# A nanobody against prefoldin subunit beta

The target was prefoldin subunit beta from a Candidatus Aenigmatarchaeota archaeon.

Target sequence: MTDDVQQLIAQAQSYQQQFQSIITQRETLKLQQLEIKKALEELEKTNEDTVYKISGPILIKTSKSDVKKELTEKSELISARLRTLEKSERLVKEKIEELRRKLEGGSEAGG

Starting nanobody, numbered sequentially along the chain: QVQLVESGGGLVQPGRSLRLSCAASGYTSSLRILAWYRQAPGKQRELVASILRGGRTLYADSVKGRFTISRDNGKNTVYLQMNSLKPEDTAVYYCNVILSLYWGQGTQVTVSS

Folding the sequences together gives this model.
């Protein structure tokens, strides 16, 4: 009887850890997307046809249009990942709520 | 939405006692299963004690016989009496509704000479 409650708690702790991981990943991606947005805004301000891109330990001279395309594509990929994380977050929340209902509805009295 | 505030932490010597308090708002303790968790540096948060519906208590093996969870329904408050404290009990202690996804600041307990 008590091992059913302990098993539900262990399952829920695993989902609680997953939820924290999802939130952390989401916040990281949001910061990256904000940085890309700011870079794209600065690119719109310049009239230069070339800019410099950091590539590891070096700076590479490259076209403004190529960097703009590259940053836009990265932003779109981040947006897609954010949508996937939102879906995962909903699933984890549903699992936690399901486990909570089992504990509260079928707790010591029922199990 | 659960709103829980932990207090009562501090620095104590091994073998001493502390009593932690958890003030709950927005809920009555009779409607929810309340629990104490702790997290030591670099470790995962673990369940320490819970007071289940019906008044039954659960404890982690590492604290059985030393810690007591209790509830004062009149004040909507849950307590953790921690006796015979050891250095390995050093952690931030959190009070929460069991299976909550959101955590407060916690209260630091440090057991050291």
């Amino acid at each position: 009887m008590t091992d059913d409650v302990q098993q539900l708690i262990a399952q829920a702790q695993s989902y609680q850890q997953q939820f924290q991981s999802i939130i952390t990943q989401r916040e990281t991606l949001k910061l990256q997307q904000l940085e890309i947005k700011k870079a794209l805004e600065e690119l719109e301000k310049t009239n230069e046809d070339t800019v410099y891109k950091i590539s590891g330990p070096i700076l590479i001279k490259t076209s403004k249009s190529d960097v703009k395309k590259e940053l836009t594509e990265k932003s779109e990929l981040i947006s897609a990942r954010l949508r996937t994380l939102e879906k995962s977050e909903r699933l984890v929340k549903e699992k936690i709520e399901e486990l909570r209902r089992k504990l509260e509805g079928g707790s010591e009295a029922g199990g | 939405q659960v709103q829980l505030v932990e207090s009562g932490g501090g620095l104590v010597q091994p073998g001493r006692s502390l009593r932690l308090s958890c003030a709950a708002s927005g809920y009555t303790s009779s409607l929810r299963i309340l629990a104490w968790y702790r997290q030591a540096p670099g470790k995962q948060r673990e369940l320490v004690a819970s007071i289940l519906r019906g008044g039954r208590t659960l404890y982690a093996d590492s604290v059985k016989g030393r810690f007591t969870i209790s509830r004062d329904n009149g004040k909507n408050t849950v307590y953790l009496q921690m006796n015979s404290l050891k250095p390995e009990d050093t952690a931030v202690y959190y009070c929460n509704v069991i299976l909550s996804l959101y955590w407060g600041q916690g209260t630091q307990v440090t057991v050291s000479s």

All structures and binding outcomes here were estimated computationally, and none was measured.

## CDR2 and the CDR3 loop

The first mutant combined Arg56 to Ser and Leu58 to Val in CDR2 with Leu99 to Asn in CDR3. Arg56 had rested on target Thr2, Leu58 had grazed target Val5, Gln6 and Ile9, and binder Leu99 had packed against target Ala12, Leu99, Arg100 and Leu103. Introducing these substitutions decreased predicted affinity. No reliable pose emerged. Polar Asn may have suited that largely nonpolar patch poorly, but its effect was not isolated.

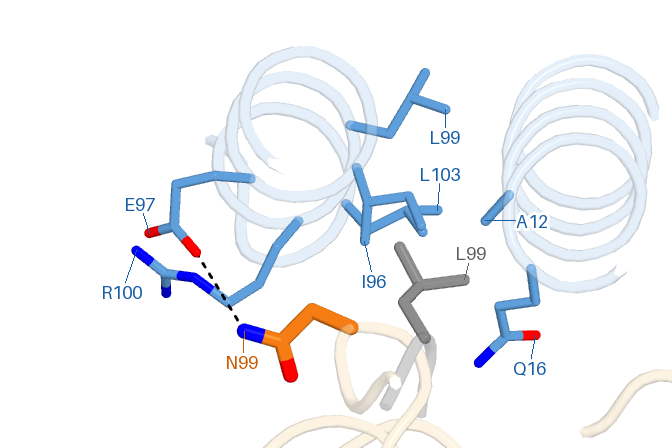
Leu99 to Asn near target Ala12, Leu99 and Leu103, with the old side chain gray, the new one orange and target residues blue. The close-ups each come from a single predicted structure, whose polar contacts are dashed; the discussion ignores those that don't recur across predictions.

Next, Arg56, the neighbor of target Thr2, was changed to Tyr alone. Judged against the parent sequence, still the starting nanobody, this diminished predicted binding. The complex again could not be modelled confidently, leaving no contacts to explain the loss.

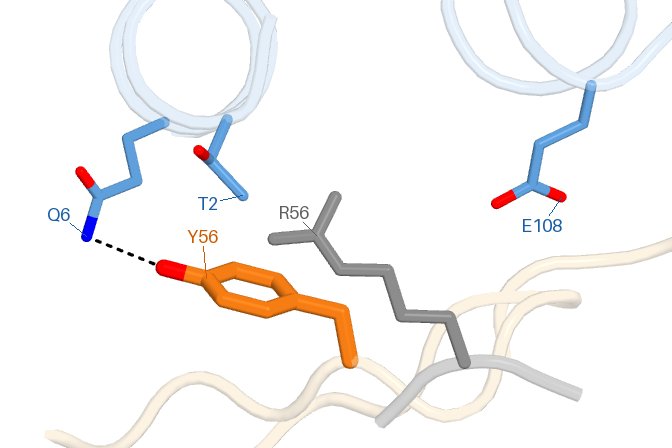
Arg56 to Tyr near target Thr2, Gln6 and Glu108.

Val97 to Arg altered a CDR3 residue with no consistent target contact. Carrying it, the binder formed a far stronger predicted interaction and became the parent sequence. Arg97 made a salt bridge to target Glu104 and packed against target Arg100 despite their like charges, while binder Ile98 gained a backbone hydrogen bond to Arg100. The long, positive side chain probably helped by reaching an acidic partner that Val could not.

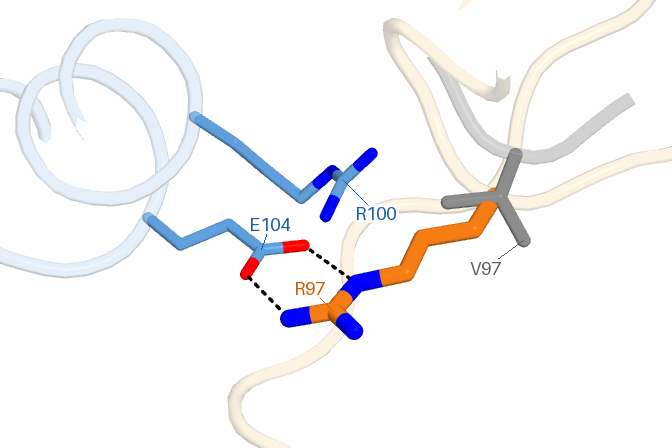
Val97 to Arg with target Arg100 and Glu104.

Tyr102 to Ile replaced a CDR3 ring that lay on target Phe19 and hydrogen-bonded to target Lys93. Introducing it sharply decreased predicted affinity. Ile102 held no lasting contact, and binder Ile33 lost its hold on target Glu104. A side chain branched close to the backbone may have fitted this part of the loop badly.

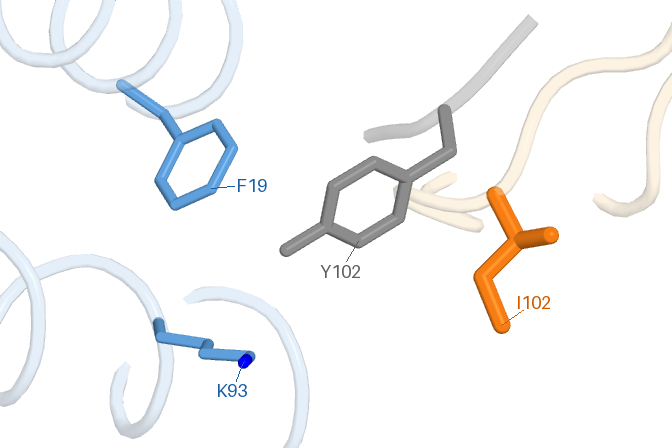
Tyr102 to Ile with target Phe19 and Lys93.

Leu99 to Phe enlarged the binder residue facing target Ala12, Leu99, Arg100 and Leu103. Judged against the parent sequence, it improved predicted binding and was carried forward with Arg97. Phe99 kept those contacts and also reached target Leu8, Ile9 and Ile96, suggesting that the ring filled the hydrophobic surface between the helices more completely.

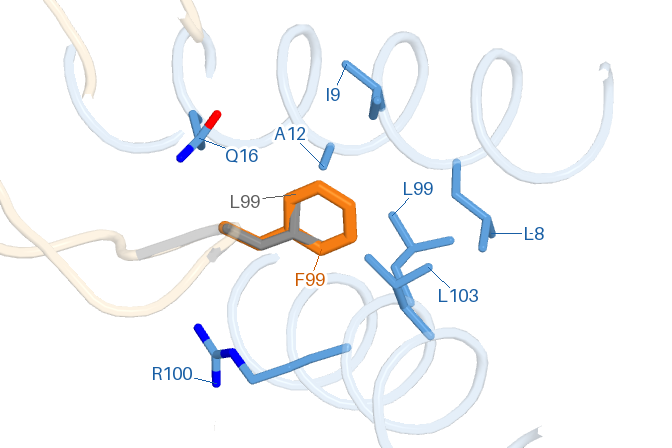
Leu99 to Phe with target Leu8, Ile9, Ala12, Leu99 and Leu103.

## The flanking loops and the central hydrophobic patch

Ile33 to Val, Arg97 to Tyr and Phe99 to Trp came together. Ile33, in CDR1, had touched target Leu103 and Glu104, Arg97 had paired with Glu104, and Phe99 had covered the hydrophobic patch. Carrying these substitutions, the binder formed a weaker predicted interaction. The pose shifted, Val33 lost contact, Tyr97 made a backbone hydrogen bond to target Gln16, and Trp99 touched only target Ile96, Arg100 and Glu104. Both the lost salt bridge and the reduced packing could have contributed.

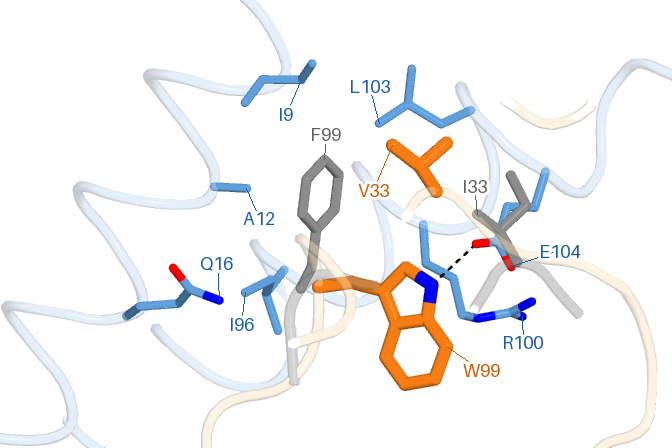
Phe99 to Trp and Ile33 to Val near target Ile96, Arg100, Leu103 and Glu104.

Arg53 to Gln changed a CDR2 residue that hydrogen-bonded to the backbone of target Glu104. Introducing it left predicted affinity about the same, and the parent sequence stayed. Gln53 only brushed Glu104, so that bond appeared dispensable.

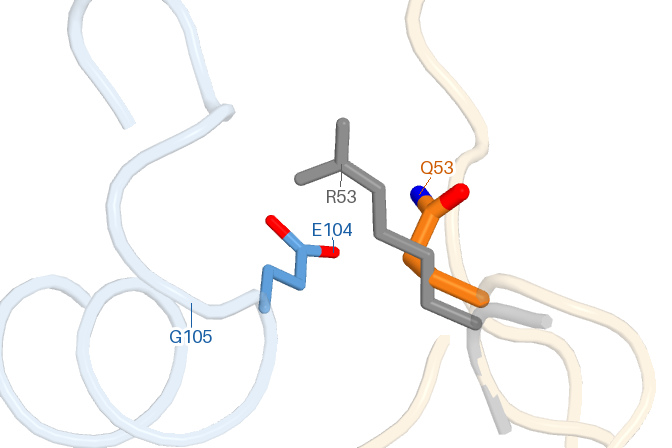
Arg53 to Gln with target Glu104 and Gly105.

Another mutant joined Arg32 to Leu, Leu101 to Phe and Tyr102 to Trp. Arg32 had skimmed target Glu104, Leu101 had packed on target Gln16, Phe19, Lys93 and Ile96, and Tyr102 had engaged Phe19 and Lys93. Judged against the parent sequence, the set diminished predicted binding. Leu32 remained marginal, Phe101 added target Val92, and Trp102 added target Ile23 but lacked the Lys93 bond. Binder Ile33 and Arg53 lost hydrogen bonds to Glu104, so the larger rings may have gained packing at a cost elsewhere.

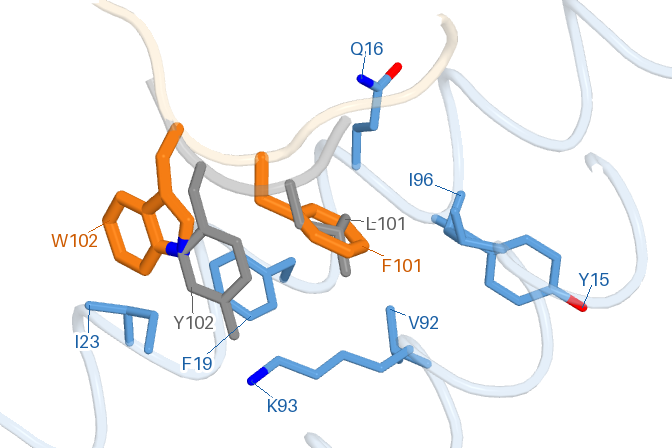
Leu101 to Phe and Tyr102 to Trp with target Phe19, Ile23, Val92 and Lys93.

Ser100 to Asn altered a CDR3 residue whose backbone hydrogen-bonded to target Gln16. Carrying it, the binder was predicted to interact more weakly. The bond survived, but the pose moved and framework residues Gln44 and Leu47 came away from target Gln17 and Ile9. Asn was perhaps too bulky here.

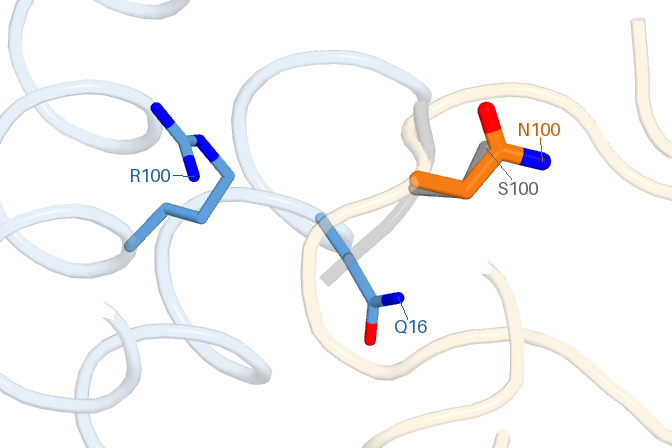
Ser100 to Asn with target Gln16 and Arg100.

Leu31 to Lys put a charge on a CDR1 residue that scarcely reached target Glu104. Introducing it left predicted affinity essentially unchanged, and it was not retained. Lys31 stayed peripheral, apparently too distant for a salt bridge.

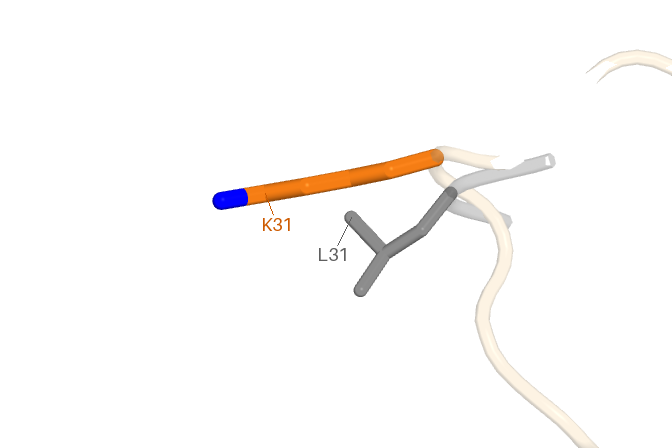
Leu31 to Lys, with no target residue near enough to draw.

Phe99 to Leu, Leu101 to Ile and Tyr102 to Val changed the CDR3 residues spanning the target surface from Ile9 to Phe19 and Lys93. Judged against the parent sequence, they greatly diminished predicted binding. Binder Leu99 no longer reached target Leu8, Ile9 or Leu103, Ile101 kept only Phe19, and Val102 had no stable partner. The loop probably covered too little of the target, consistent with the single substitutions at 99 and 102.

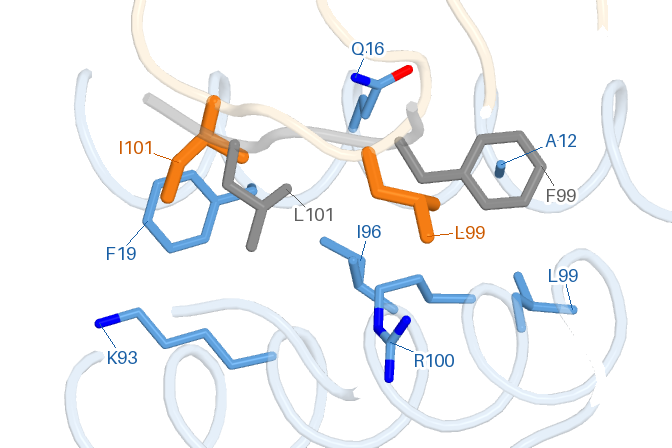
Phe99 to Leu and Leu101 to Ile with target Ala12, Phe19, Lys93 and Ile96.

## The rim and the polar contacts of CDR3

Arg56 to Lys preserved the charge of a residue that now only grazed target Thr2 and Ala109. Carrying it, the binder roughly matched the parent sequence in predicted binding and did not replace it. Lys56 lightly touched target Met1 and Thr2. Set beside the Tyr mutant, this hinted that a flexible, positive side chain suited the position.

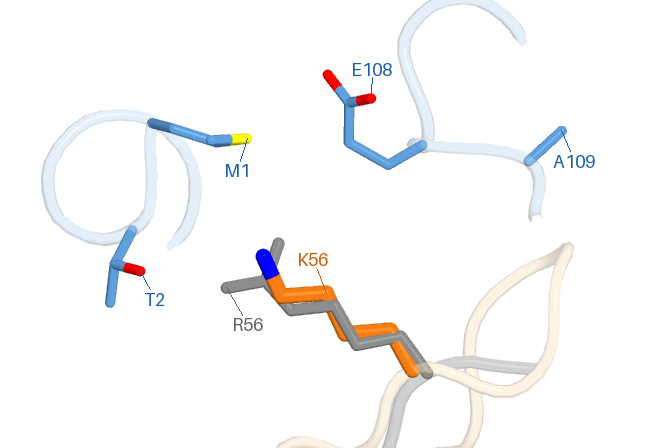
Arg56 to Lys with target Met1, Thr2, Glu108 and Ala109.

Arg32 to Lys and Arg56 to Asn, both at the rim, accompanied Leu101 to Ala, at the residue packed among target Gln16, Phe19, Lys93 and Ile96. Introducing them greatly decreased predicted affinity. No dependable pose was found. Truncating Leu101 plausibly left a gap, although losing the charge at 56 could also have mattered.

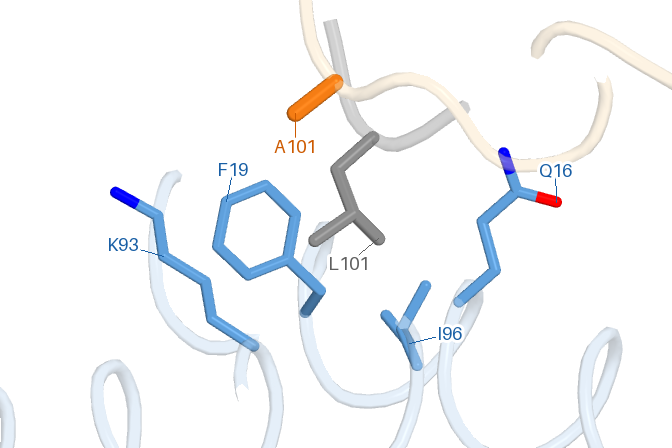
Leu101 to Ala with target Gln16, Phe19, Lys93 and Ile96.

Leu31 to Ala, Arg97 to Lys and Ser100 to Asp followed. Leu31 had been marginal, Arg97 had engaged target Arg100 and Glu104, and Ser100 had bonded to target Gln16. Judged against the parent sequence, the combination diminished predicted binding. Ala31 had no regular contact, Asp100 kept the backbone bond, and Lys97 merely brushed Gln16 while binder Arg32 took over the Glu104 salt bridge. Lys may have been a poor replacement for the flat guanidinium group, or Asp, like Asn, too large.

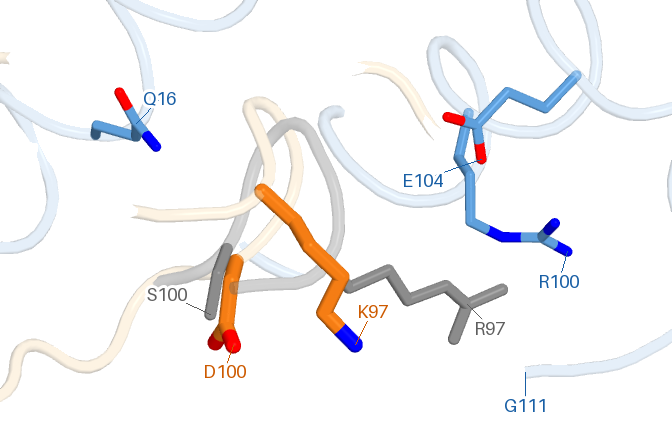
Arg97 to Lys and Ser100 to Asp with target Gln16, Arg100 and Glu104.

Leu58 to Tyr enlarged a residue resting on target Ile9. Carrying it, the binder formed a predicted interaction comparable to that of the parent sequence, which was kept. Tyr58 also lay on Ile9, so the ring seemed to add little.

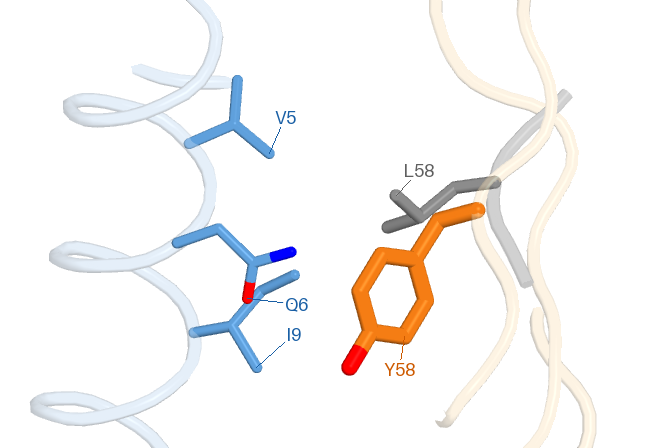
Leu58 to Tyr with target Val5, Gln6 and Ile9.

## Around the target's Ile9, Leu103 and Phe19

Leu31 to Lys, Leu58 to Met and Phe99 to Trp altered, respectively, a peripheral residue, a contact with target Ile9 and the center of the hydrophobic patch. Introducing them decreased predicted affinity. Lys31 made no consistent contact, and Trp99 kept all the partners of Phe. Met58 moved to target Leu103 and binder Leu47 left Ile9, although new salt bridges formed elsewhere. Lys31 alone had been neutral, pointing to Met58 or Trp99, but the contacts did not settle which.

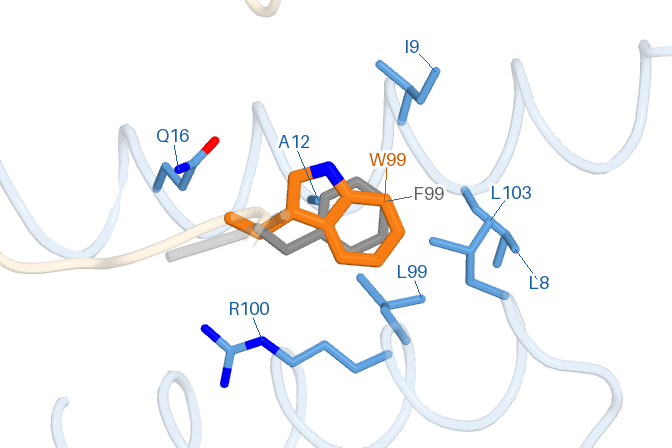
Phe99 to Trp with target Leu8, Ile9, Ala12, Leu99 and Leu103.

Ile33 to Ala, Tyr59 to Val and Ser100 to Ala were tested together. Ile33 had touched target Leu103 and Glu104, Tyr59 in CDR2 had lacked a steady partner, and Ser100 had bonded to target Gln16. Judged against the parent sequence, they improved predicted binding, and all were carried forward. Ala33 only skimmed Glu104, Val59 remained out of contact, and Ala100 kept the backbone bond. Binder Arg97 gained a salt bridge to target Glu97, and binder Leu58 moved from target Ile9 to Val5. Smaller side chains may have let the loops settle better, but no substitution could be credited individually.

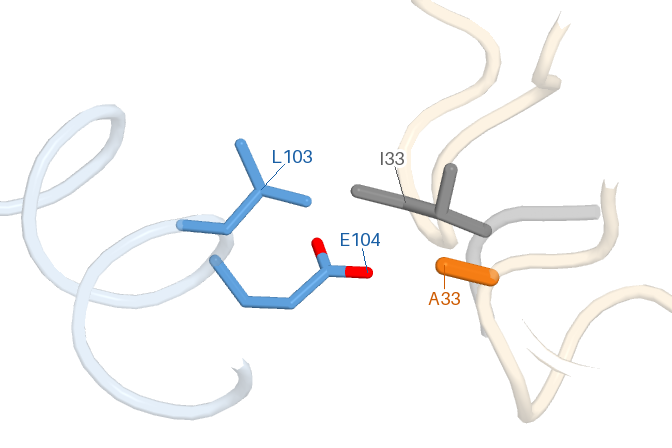
Ile33 to Ala with target Leu103 and Glu104.

Tyr102 to Asn removed the ring that packed on target Phe19 and Lys93 and hydrogen-bonded to the latter. Carrying it, the binder approximately matched the parent sequence in predicted binding, and Tyr was retained. Asn102 hardly reached Phe19. The contacts did not explain why this loss was tolerated when Ile, in an earlier parent sequence, had been so costly.

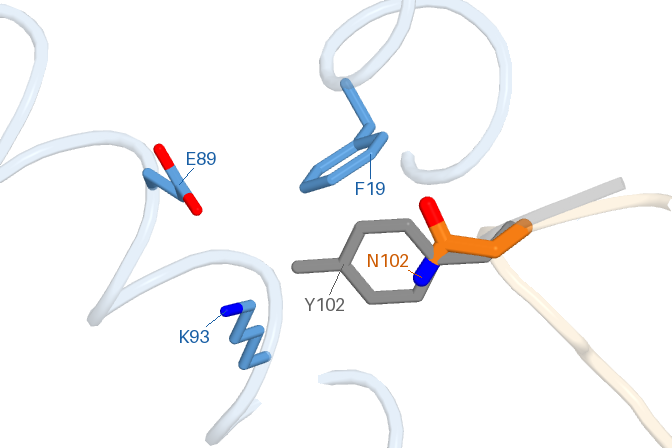
Tyr102 to Asn with target Phe19, Glu89 and Lys93.

## The interface as a whole

The best design carried Ile33 to Ala, Tyr59 to Val, Val97 to Arg, Leu99 to Phe and Ser100 to Ala. It was predicted to bind far better than the starting nanobody, with a confidently modelled interface.

Its sequence: QVQLVESGGGLVQPGRSLRLSCAASGYTSSLRALAWYRQAPGKQRELVASILRGGRTLVADSVKGRFTISRDNGKNTVYLQMNSLKPEDTAVYYCNRIFALYWGQGTQVTVSS

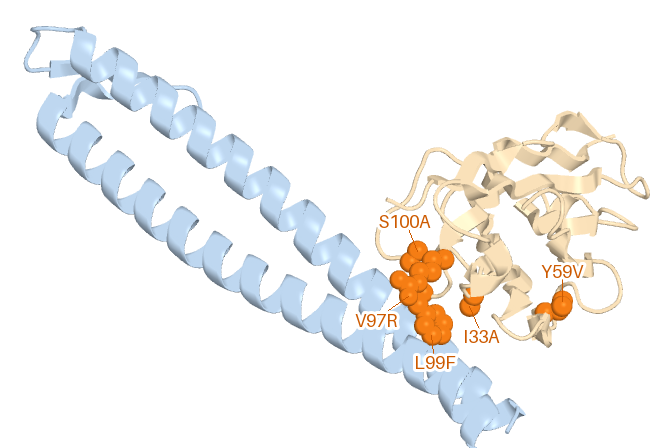
The whole final complex, with the target pale blue, the binder pale orange and side chains differing from the start as orange spheres.

The predictions favored an interface carried by CDR3. Binder position 97 did best with Arg, within reach of target Glu97 or Glu104. Position 99 favored Phe, spread over target Ile9, Ala12, Ile96, Leu99 and Leu103. Position 100 bonded to target Gln16 through its backbone and suited a small residue, Ser or Ala. Leu101 packed between target Phe19 and Ile96, and every mutant replacing it fared worse, though always with other substitutions. Position 102 accepted Tyr or Asn. At the rim, positions 31, 53 and 58 tolerated the single changes tried, and 56 accepted Arg or Lys.

The predictions argued against Tyr at 56, Asn at 100 and Ile at 102. Less certainly, since these appeared only in combinations, they also disfavored replacing Arg97, Asn or Trp at 99, Asp at 100, and Val or Trp at 102.